The target is a Knr4/Smi1-like domain-containing protein from Listeria.

Target sequence: MTEIMDKVLNELKSKYKPDTPIELNVVDGVPCNAICEYKSASTRDDLQLLEHYLGRTIPNDYKMFLNSYNGASILATYEDGMVIKSEGLEIFDVENAIDNSKNLDLESNYIAVGIFLDDYWVVSDLDKNCICICEYGEMTELNIRFEQFVDKFMKTSRHAFWQD

Starting antibody Fv, numbered sequentially along each chain: VH: EVQLVESGGGLVKPGGSLRLSCAASGFSFSSKYFHWVRQTPEKRLEWVATIDKLGAETYFPDSVKGRFTISRDNAKNSLYLQMNSLRAEDTAVYYCAREVRLSSNPGSYIMYVWGQGTTVTVSS VL: DIVMTQTPLSLSVTPGQPASISCKSSQRLSYSGGSNSLNWYLQKPGQSPQLLIYYASNRASGVPDRFSGSGSGTDFTLKISRVEAEDVGVYYCMQNIQYPLTFGGGTKVEIK

This is the structural model for those sequences.
């Protein structure tokens, strides 16, 4: 069940290159530039650390992402050479995923995989294999997998589509 | 073009009030934090207020806390500083500044865009 | 409150010569493994402050490479390798690691 993640990773590599800002059409009525940044691939030790913390395996699409990038900043605002990571989707590296999950006091069936706009925590429900948005301690289940969430975020040009 | 323009400065007697405005253009106003910073006649810079994206959290130094209020109207792309119980030491040029937040980590933001300033004089 | 101490208070520099400005903070301006939350601003005569350096050493867009920032922890330096007439003004360091946000007292740079 990784066909979408294959497409997502190929698109990130080819269309969303880290040295090439793109224009997003309308953000709050004003066009802005956006850019992506990617960290190096996870090591075996990184993945073992995460699965040891959770006491279980992670979903294959999330593992596939981490095998390509141990963390990323997707469609962050780019202004005058500065990458404004808080305005894009941050996908956590393994250590930050663990640290943020602890800081949010998440139950053992959840892992924080990312954040958007400082307010929308992207959380994987490992029992249901779906994404939830955690906002001020309230969980909203989206009934989509990690790969579908990232794909939709990219296709909607970072629209908070879960609020539709 | 990214721009901030302050207005509302003037001469006021001690104990009086003034309301400063800052009009913004050329960027997404609702996604940014803003600050007010003042420059005294001695050319010292002093941070005066901060407001978050929603106006839910505001911050002030002890020197103005309880006397100044910061607010915003995201529909009008405008920032305000309400100054009450003004004192002679509040005499300064008042700047609004827009920050950029480079990450969620502490201290990972910059006051990047500044306005031209508006002058407040508190004198008998 | 974090106290920011700049030295010297003023500089008079022959055109083409280097200049160096020190900023010392009363507390560390970084968390473990984090960037230094120290910024440098220039205020030219009749203008508002403009960003020169962020994170102690990163030049803002459009800032000439004759400007460089260095330092970590509590000790920071701004250098101008060859001062030009357009560099006249007051230089401020500023910390934003914690509230209240605080500035140094300023260093006035003049051409002699």
């Amino acid at each position: 069940m990784t066909e979408i993640m294959d497409k997502v990773l190929n698109e990130l590599k080819s269309k969303y290159k880290p040295d090439t800002p793109i224009e997003l059409n309308v953000v709050d009525g004003v066009p802005c530039n956006a850019i992506c940044e990617y960290k190096s691939a996870s090591t075996r030790d990184d993945l073992q650390l995460l699965e040891h913390y959770l006491g279980r395996t992670i979903p294959n699409d999330y593992k596939m992402f981490l095998n390509s990038y141990n963390g990323a900043s997707i469609l962050a605002t780019y202004e005058d050479g500065m990458v404004i990571k808080s305005e894009g989707l941050e996908i956590f590296d393994v250590e930050n995923a663990i640290d943020n999950s602890k800081n949010l006091d998440l139950e053992s069936n959840y892992i924080a995989v990312g954040i958007f706009l400082d307010d929308y925590w992207v959380v994987s429900d490992l029992d249901k294999n779906c994404i939830c948005i955690c906002e001020y301690g309230e969980m909203t289940e989206l009934n989509i997998r990690f790969e579908q969430f990232v794909d939709k975020f990219m296709k909607t040009s970072r629209h908070a589509f879960w609020q539709d | 073009e990214v721009q901030l323009v302050e207005s509302g400065g003037g001469l006021v007697k001690p104990g009086g009030s003034l309301r400063l405005s800052c009009a913004a253009s050329g960027f997404s106003f609702s996604s940014k934090y803003f600050h007010w910073v003042r420059q005294t006649p001695e050319k010292r810079l002093e941070w005066v207020a901060t407001i978050d994206k929603l106006g839910a959290e505001t911050y002030f130094p002890d020197s103005v806390k309880g006397r100044f209020t910061i607010s915003r109207d995201n529909a009008k792309n405008s920032l305000y500083l309400q100054m009450n119980s003004l004192r002679a030491e509040d005499t300064a040029v008042y700047y609004c500044a827009r920050e950029v937040r480079l990450s969620s980590n502490p201290g990972s933001y910059i006051m990047y865009v500044w306005g031209q300033g508006t002058t407040v004089t508190v004198s008998s | 409150d974090i106290v920011m101490t700049q030295t010297p208070l003023s500089l008079s520099v022959t055109p083409g010569q280097p200049a160096s400005i020190s900023c010392k903070s009363s507390q560390r301006l970084s968390y473990s493994g984090g960037s230094n939350s120290l910024n440098w601003y220039l205020q030219k005569p009749g203008q508002s402050p403009q960003l020169l350096i962020y994170y102690a050493s990163n030049r803002a867009s459009g800032v000439p490479d004759r400007f460089s920032g260095s330092g970590s922890g509590t000790d920071f330096t701004l250098k101008i390798s060859r001062v030009e007439a357009e560099d006249v003004g007051v230089y401020y360091c500023m910390q934003n690691i914690q509230y209240p946000l605080t500035f140094g007292g300023g260093t006035k740079v003049e051409i002699k």

All structures and binding outcomes here are computed predictions, not laboratory measurements.

## Mutant 1

Problem: What happens when the starting design, our first parent, takes heavy-chain F27I/S31N in CDR-H1 and light-chain Y54F in the framework?

Solution: Predicted affinity falls sharply. In the parent, heavy-chain F27 and S31 only graze target V30 and E87, respectively, while light-chain Y54 rests against target M82. The mutant cannot be placed reliably, and no single edit can be blamed.

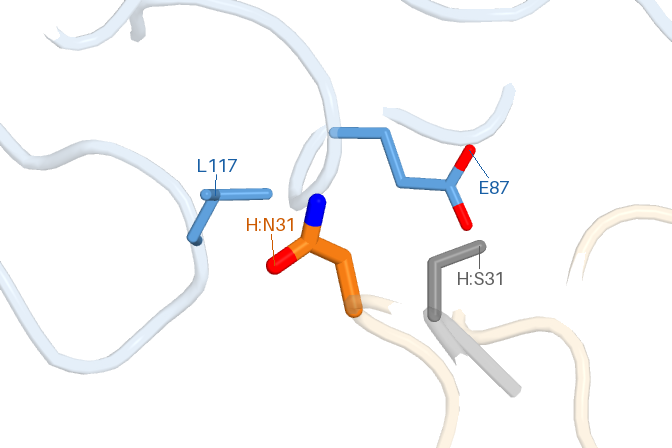
Heavy-chain S31N near target E87 and L117, with the old side chain gray, the new one orange and target residues blue. Each close-up shows one of several predicted models, with close polar atoms joined by dashes; a bond that most other predictions lack is treated as absent in the text.

## Mutant 2

Problem: How does heavy-chain S31R fare alone?

Solution: Predicted affinity is about the same. Unlike serine, arginine forms a salt bridge with target D28 and lies against L117, but it also approaches target R158. Repulsion between the positive charges may cancel the gains, and the parent stays.

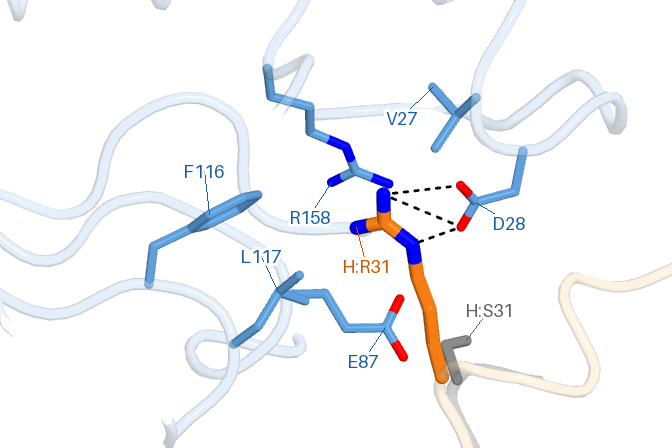
Heavy-chain S31R among target D28, E87, L117 and R158.

## Mutant 3

Problem: And the opposite charge, heavy-chain S31D?

Solution: The edit is computed to be roughly neutral and is not kept. Aspartate sits near the similarly charged target E87, and heavy-chain S28 and S30 lose hydrogen bonds to target D28. The contacts do not explain why this costs so little.

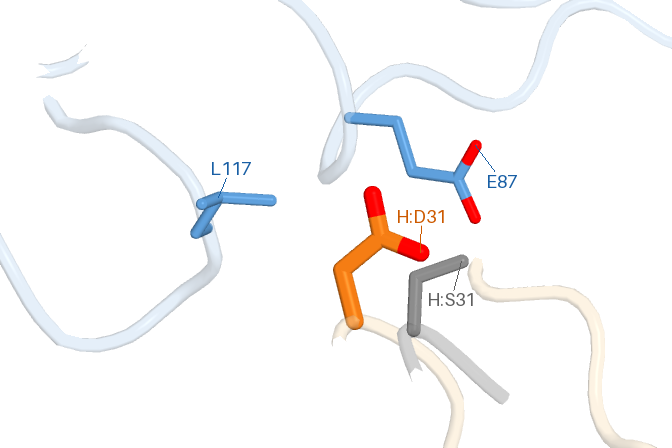
Heavy-chain S31D beside target E87 and L117.

## Mutant 4

Problem: What does heavy-chain S103W do in CDR-H3?

Solution: It gives a poorer predicted binder. Serine only brushes target K85, whereas tryptophan lies against K85 and E90, and heavy-chain L102 gains contact with target I84. The added packing leaves the loss unexplained: more contact need not mean a better design.

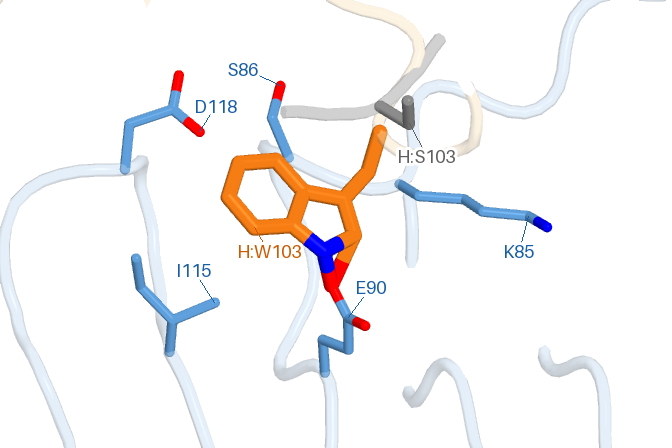
Heavy-chain S103W with target K85, S86 and E90.

## Mutant 5

Problem: What follows from heavy-chain Y112R, also in CDR-H3?

Solution: Predicted affinity is far lower. The parent's tyrosine hydrogen-bonds to target D80 and packs against D80 and M82. Arginine might seem a natural partner for aspartate, yet no dependable complex emerges, suggesting that charge cannot replace the ring's fit.

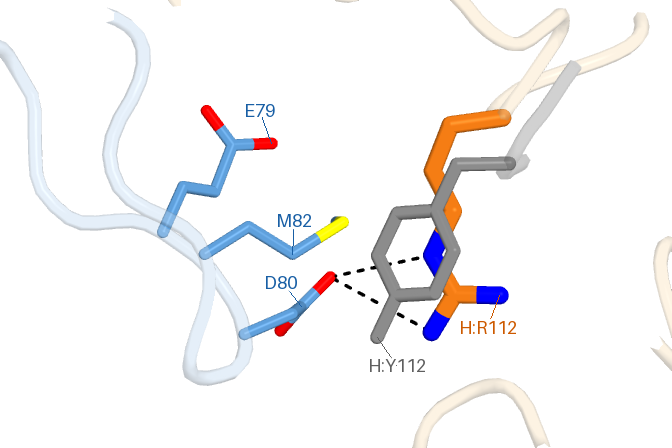
Heavy-chain Y112R near target E79, D80 and M82.

## Mutant 6

Problem: How does a larger hydrophobic residue, heavy-chain V100W, behave in this loop?

Solution: The mutant is expected to be a much weaker binder. Valine nestles against target M82 and I84, while the binding geometry with tryptophan is uncertain. The site may have too little room for the double ring.

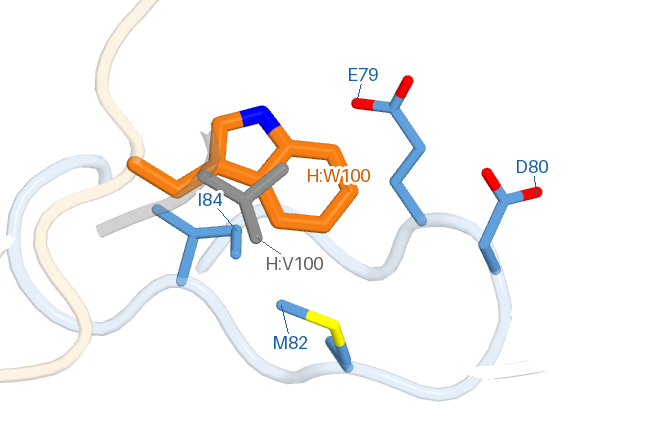
Heavy-chain V100W beside target M82 and I84.

## Mutant 7

Problem: Back in CDR-H1, what about heavy-chain S31V?

Solution: Predicted affinity rises, and this mutant becomes the parent. Where serine hardly reaches target E87, valine packs against both E87 and L117. A plausible reading is that it meets the leucine's nonpolar surface without the charge that arginine brings.

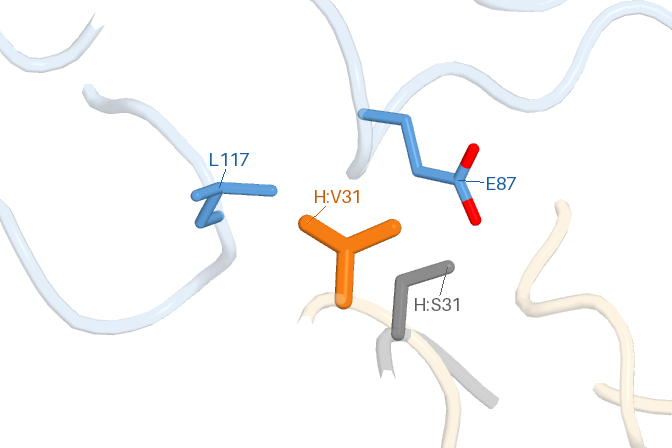
Heavy-chain S31V with target E87 and L117.

## Mutant 8

Problem: What do you expect from heavy-chain S28R/K32W, both in CDR-H1?

Solution: The pair is computed to be strongly unfavorable. It removes the serine that hydrogen-bonds to target D28 and the lysine that forms a salt bridge with target E87. Without a trustworthy structure, we cannot separate these losses from the effect of added bulk.

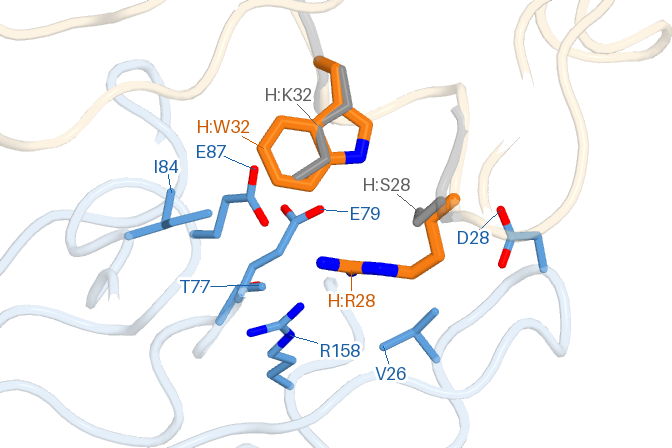
Heavy-chain S28R/K32W laid onto the parent's pose, near target D28, E87 and R158.

## Mutant 9

Problem: Where does heavy-chain S28T leave us?

Solution: Predicted affinity is essentially unchanged, so serine stays. Threonine hydrogen-bonds to the backbone of target V30 instead of to D28. Trading one hydrogen bond for another appears to be an even exchange.

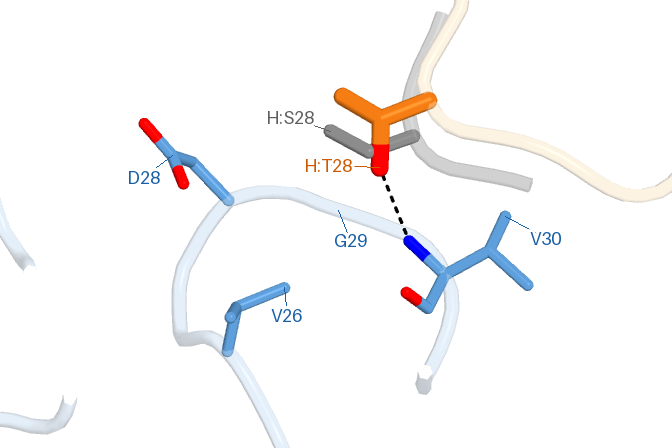
Heavy-chain S28T beside target D28, G29 and V30.

## Mutant 10

Problem: How does heavy-chain V31A/V100Y/Y112N compare with the parent?

Solution: It is a far poorer predicted binder, with no reliable placement. All three replaced residues supply packing: V31 against target E87 and L117, V100 against M82 and I84, and Y112 against E79, D80 and M82. The result echoes the single edits at 100 and 112, although each edit's share is unknown.

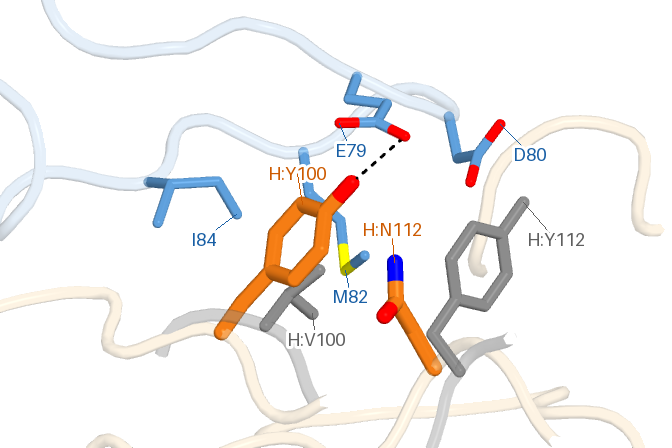
Heavy-chain V100Y/Y112N with target E79, D80, M82 and I84.

## Mutant 11

Problem: What about heavy-chain S104T/Y112S in CDR-H3, together with light-chain Y54P?

Solution: Predicted affinity falls steeply, and the complex is left unresolved. In the parent, heavy-chain S104 only skims target D118, but both tyrosines lean on target M82. Losing two rings around that methionine is a plausible cause, though it is not isolated here.

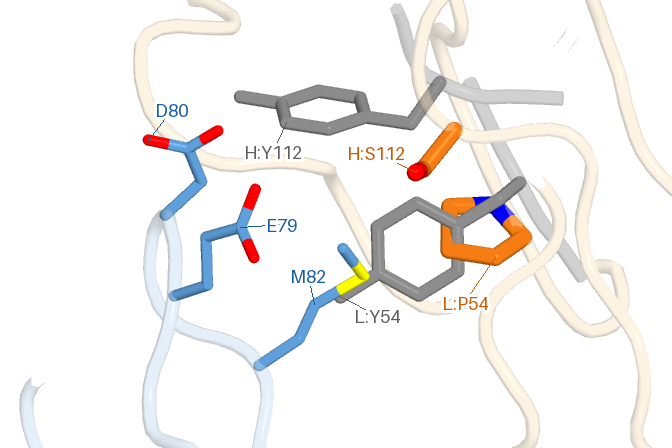
Heavy-chain Y112S and light-chain Y54P near target E79, D80 and M82.

## Mutant 12

Problem: What comes of heavy-chain S28G/V100E/R101Q?

Solution: A much weaker binder is expected. The edits remove S28's hydrogen bond to target D28, V100's nonpolar contact with target M82 and I84, and R101's salt bridge to target D118. Glutamate probably suits that greasy patch poorly, but no convincing structure shows which change matters.

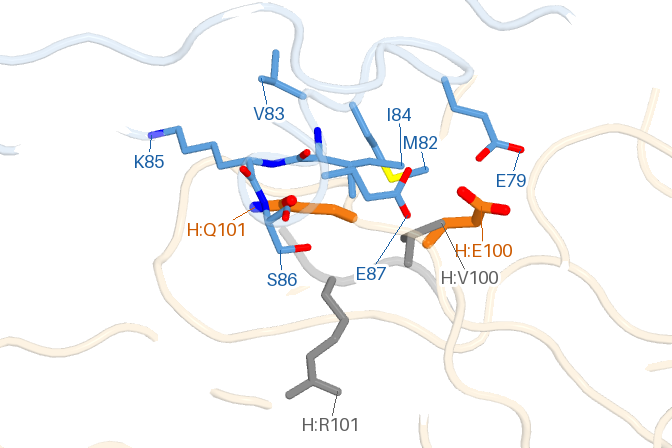
Heavy-chain V100E/R101Q laid onto the parent's pose, near target M82, I84 and S86.

## Mutant 13

Problem: What does heavy-chain R101Y do by itself in CDR-H3?

Solution: Predicted affinity is much lower. Arginine makes a backbone hydrogen bond to target S86 and pairs with D118, while the tyrosine mutant has no well-defined position on the target. The missing positive charge may be part of the reason.

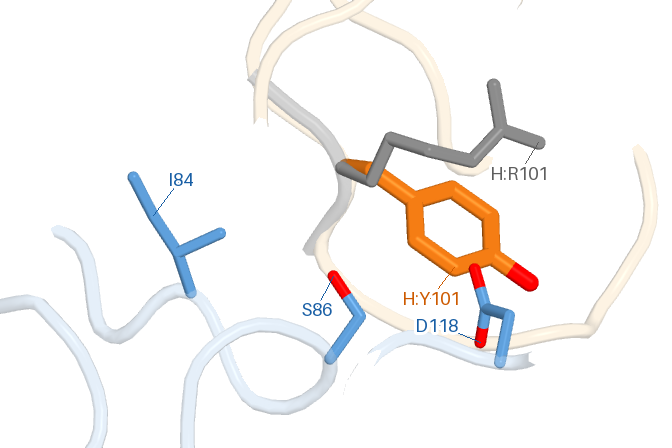
Heavy-chain R101Y with target I84, S86 and D118.

## Mutant 14

Problem: And heavy-chain L54N/R101W, spanning CDR-H2 and CDR-H3?

Solution: This is a poorer predicted binder. Heavy-chain position 54 remains at the fringe of the contact. Tryptophan packs broadly, including against target K85, E90 and I115, but has a hydrogen bond to D118 in place of the salt bridge. The antibody shifts, and heavy-chain Y33 gains contact with target D119 while heavy-chain D52 nears that same negative charge. Heavy-chain K53 also loses its bond to the target L117 backbone. Such costs may outweigh the new packing.

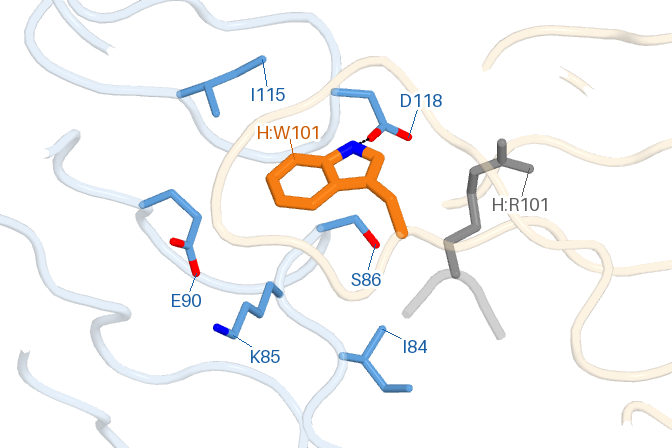
Heavy-chain R101W among target K85, S86, E90, I115 and D118.

## Mutant 15

Problem: What is the effect of heavy-chain Y33K in CDR-H1?

Solution: Predicted affinity is higher, and K33 joins V31 in the parent. Neither tyrosine nor lysine touches the target consistently, so the effect seems indirect. The antibody shifts, and heavy-chain R101 gains backbone-to-backbone hydrogen bonds with target K85 and S86. These may outweigh the packing lost by heavy-chain V100 on target M82 and by heavy-chain Y112 on target E79 and D80.

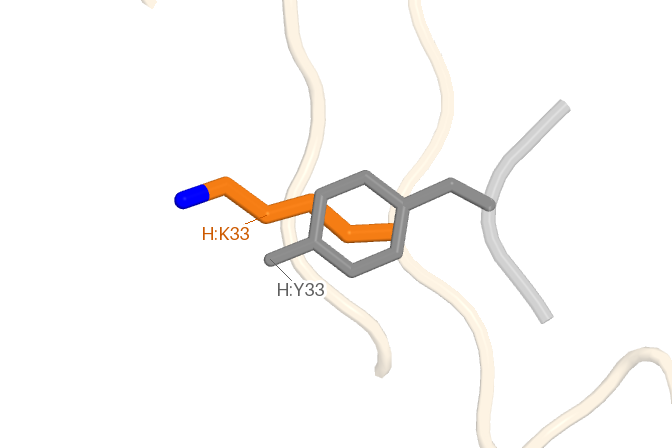
Heavy-chain Y33K, with no target residue close enough to draw.

## Mutant 16

Problem: How does heavy-chain V31Y/L54R/A56E fare across CDR-H1 and CDR-H2?

Solution: The combination is computed to be favorable and becomes the parent. Y31 keeps the contact with target L117 and adds V27. Where leucine made only glancing contact, R54 forms a salt bridge with target E135. Position 56 has no steady partner before or after, and heavy-chain Y109 gains a hydrogen bond to target D118. The larger ring and the charge pair may both help, but neither is tested alone.

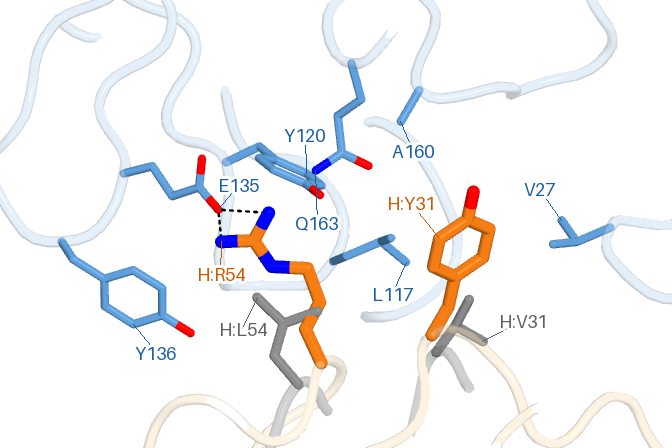
Heavy-chain V31Y/L54R with target V27, L117, E135 and Y136.

## Mutant 17

Problem: What happens with heavy-chain K32S/Y109H, in CDR-H1 and CDR-H3?

Solution: The mutant is expected to be a stronger binder, and both edits are kept. Serine gives up the salt bridge to target E87, while histidine retains the hydrogen bond to target D118 without tyrosine's packing. Heavy-chain Y31, R101 and Y112 gain packing on target E87, D118 and I84, respectively, while heavy-chain S28 and N105 lose hydrogen bonds. Smaller side chains may let their neighbors settle closer, but neither edit can take the credit alone.

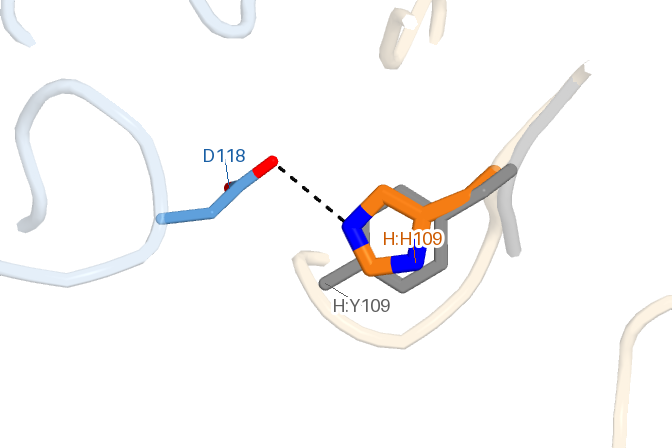
Heavy-chain Y109H beside target D118.

## What the target wants

The best design is mutant 17, a far better predicted binder than the start, with a confidently modelled interface. It carries heavy-chain S31Y/K32S/Y33K/L54R/A56E/Y109H and an unchanged light chain.

Final sequence: VH: EVQLVESGGGLVKPGGSLRLSCAASGFSFSYSKFHWVRQTPEKRLEWVATIDKRGEETYFPDSVKGRFTISRDNAKNSLYLQMNSLRAEDTAVYYCAREVRLSSNPGSHIMYVWGQGTTVTVSS VL: DIVMTQTPLSLSVTPGQPASISCKSSQRLSYSGGSNSLNWYLQKPGQSPQLLIYYASNRASGVPDRFSGSGSGTDFTLKISRVEAEDVGVYYCMQNIQYPLTFGGGTKVEIK

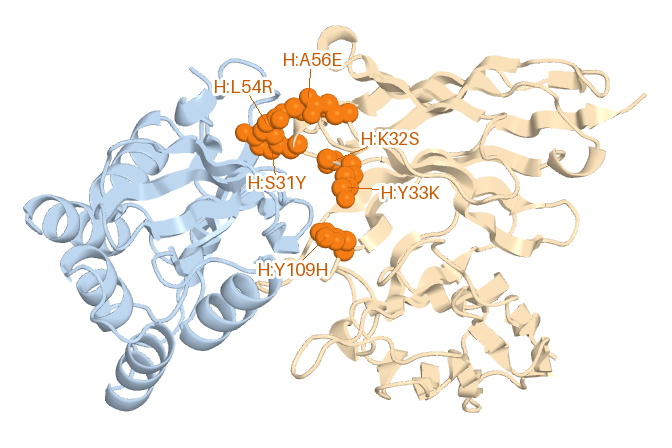
The whole final complex, with the target pale blue, the binder pale orange and side chains that differ from the start as orange spheres.

The predictions favor preserving the nonpolar cluster around target M82 and I84: compact heavy-chain V100, heavy-chain L102 and Y112, and light-chain Y54. They also favor arginine at heavy-chain 101, whose backbone pairs with target K85 and S86 while its charge meets D118, the hydrogen-bond partner of heavy-chain H109. In the final model, heavy-chain R98 pairs with target E79 and E87, and heavy-chain P106 rests against target F92, I115 and W121.

Around this core, the predictions favor an uncharged side chain at heavy-chain 31 that can pack against target L117, and lysine at 33, apparently for an indirect effect. The best design also sets positive heavy-chain K53 and R54 opposite target D119 and E135, and does without the lysine at 32.

They disfavor tryptophan at heavy-chain 100 or 103, aromatic replacements for R101, and every tested mutant lacking Y112. Extra contacts alone are a poor guide: the predicted gains come from adjusting the surroundings while the core residues stay as they are.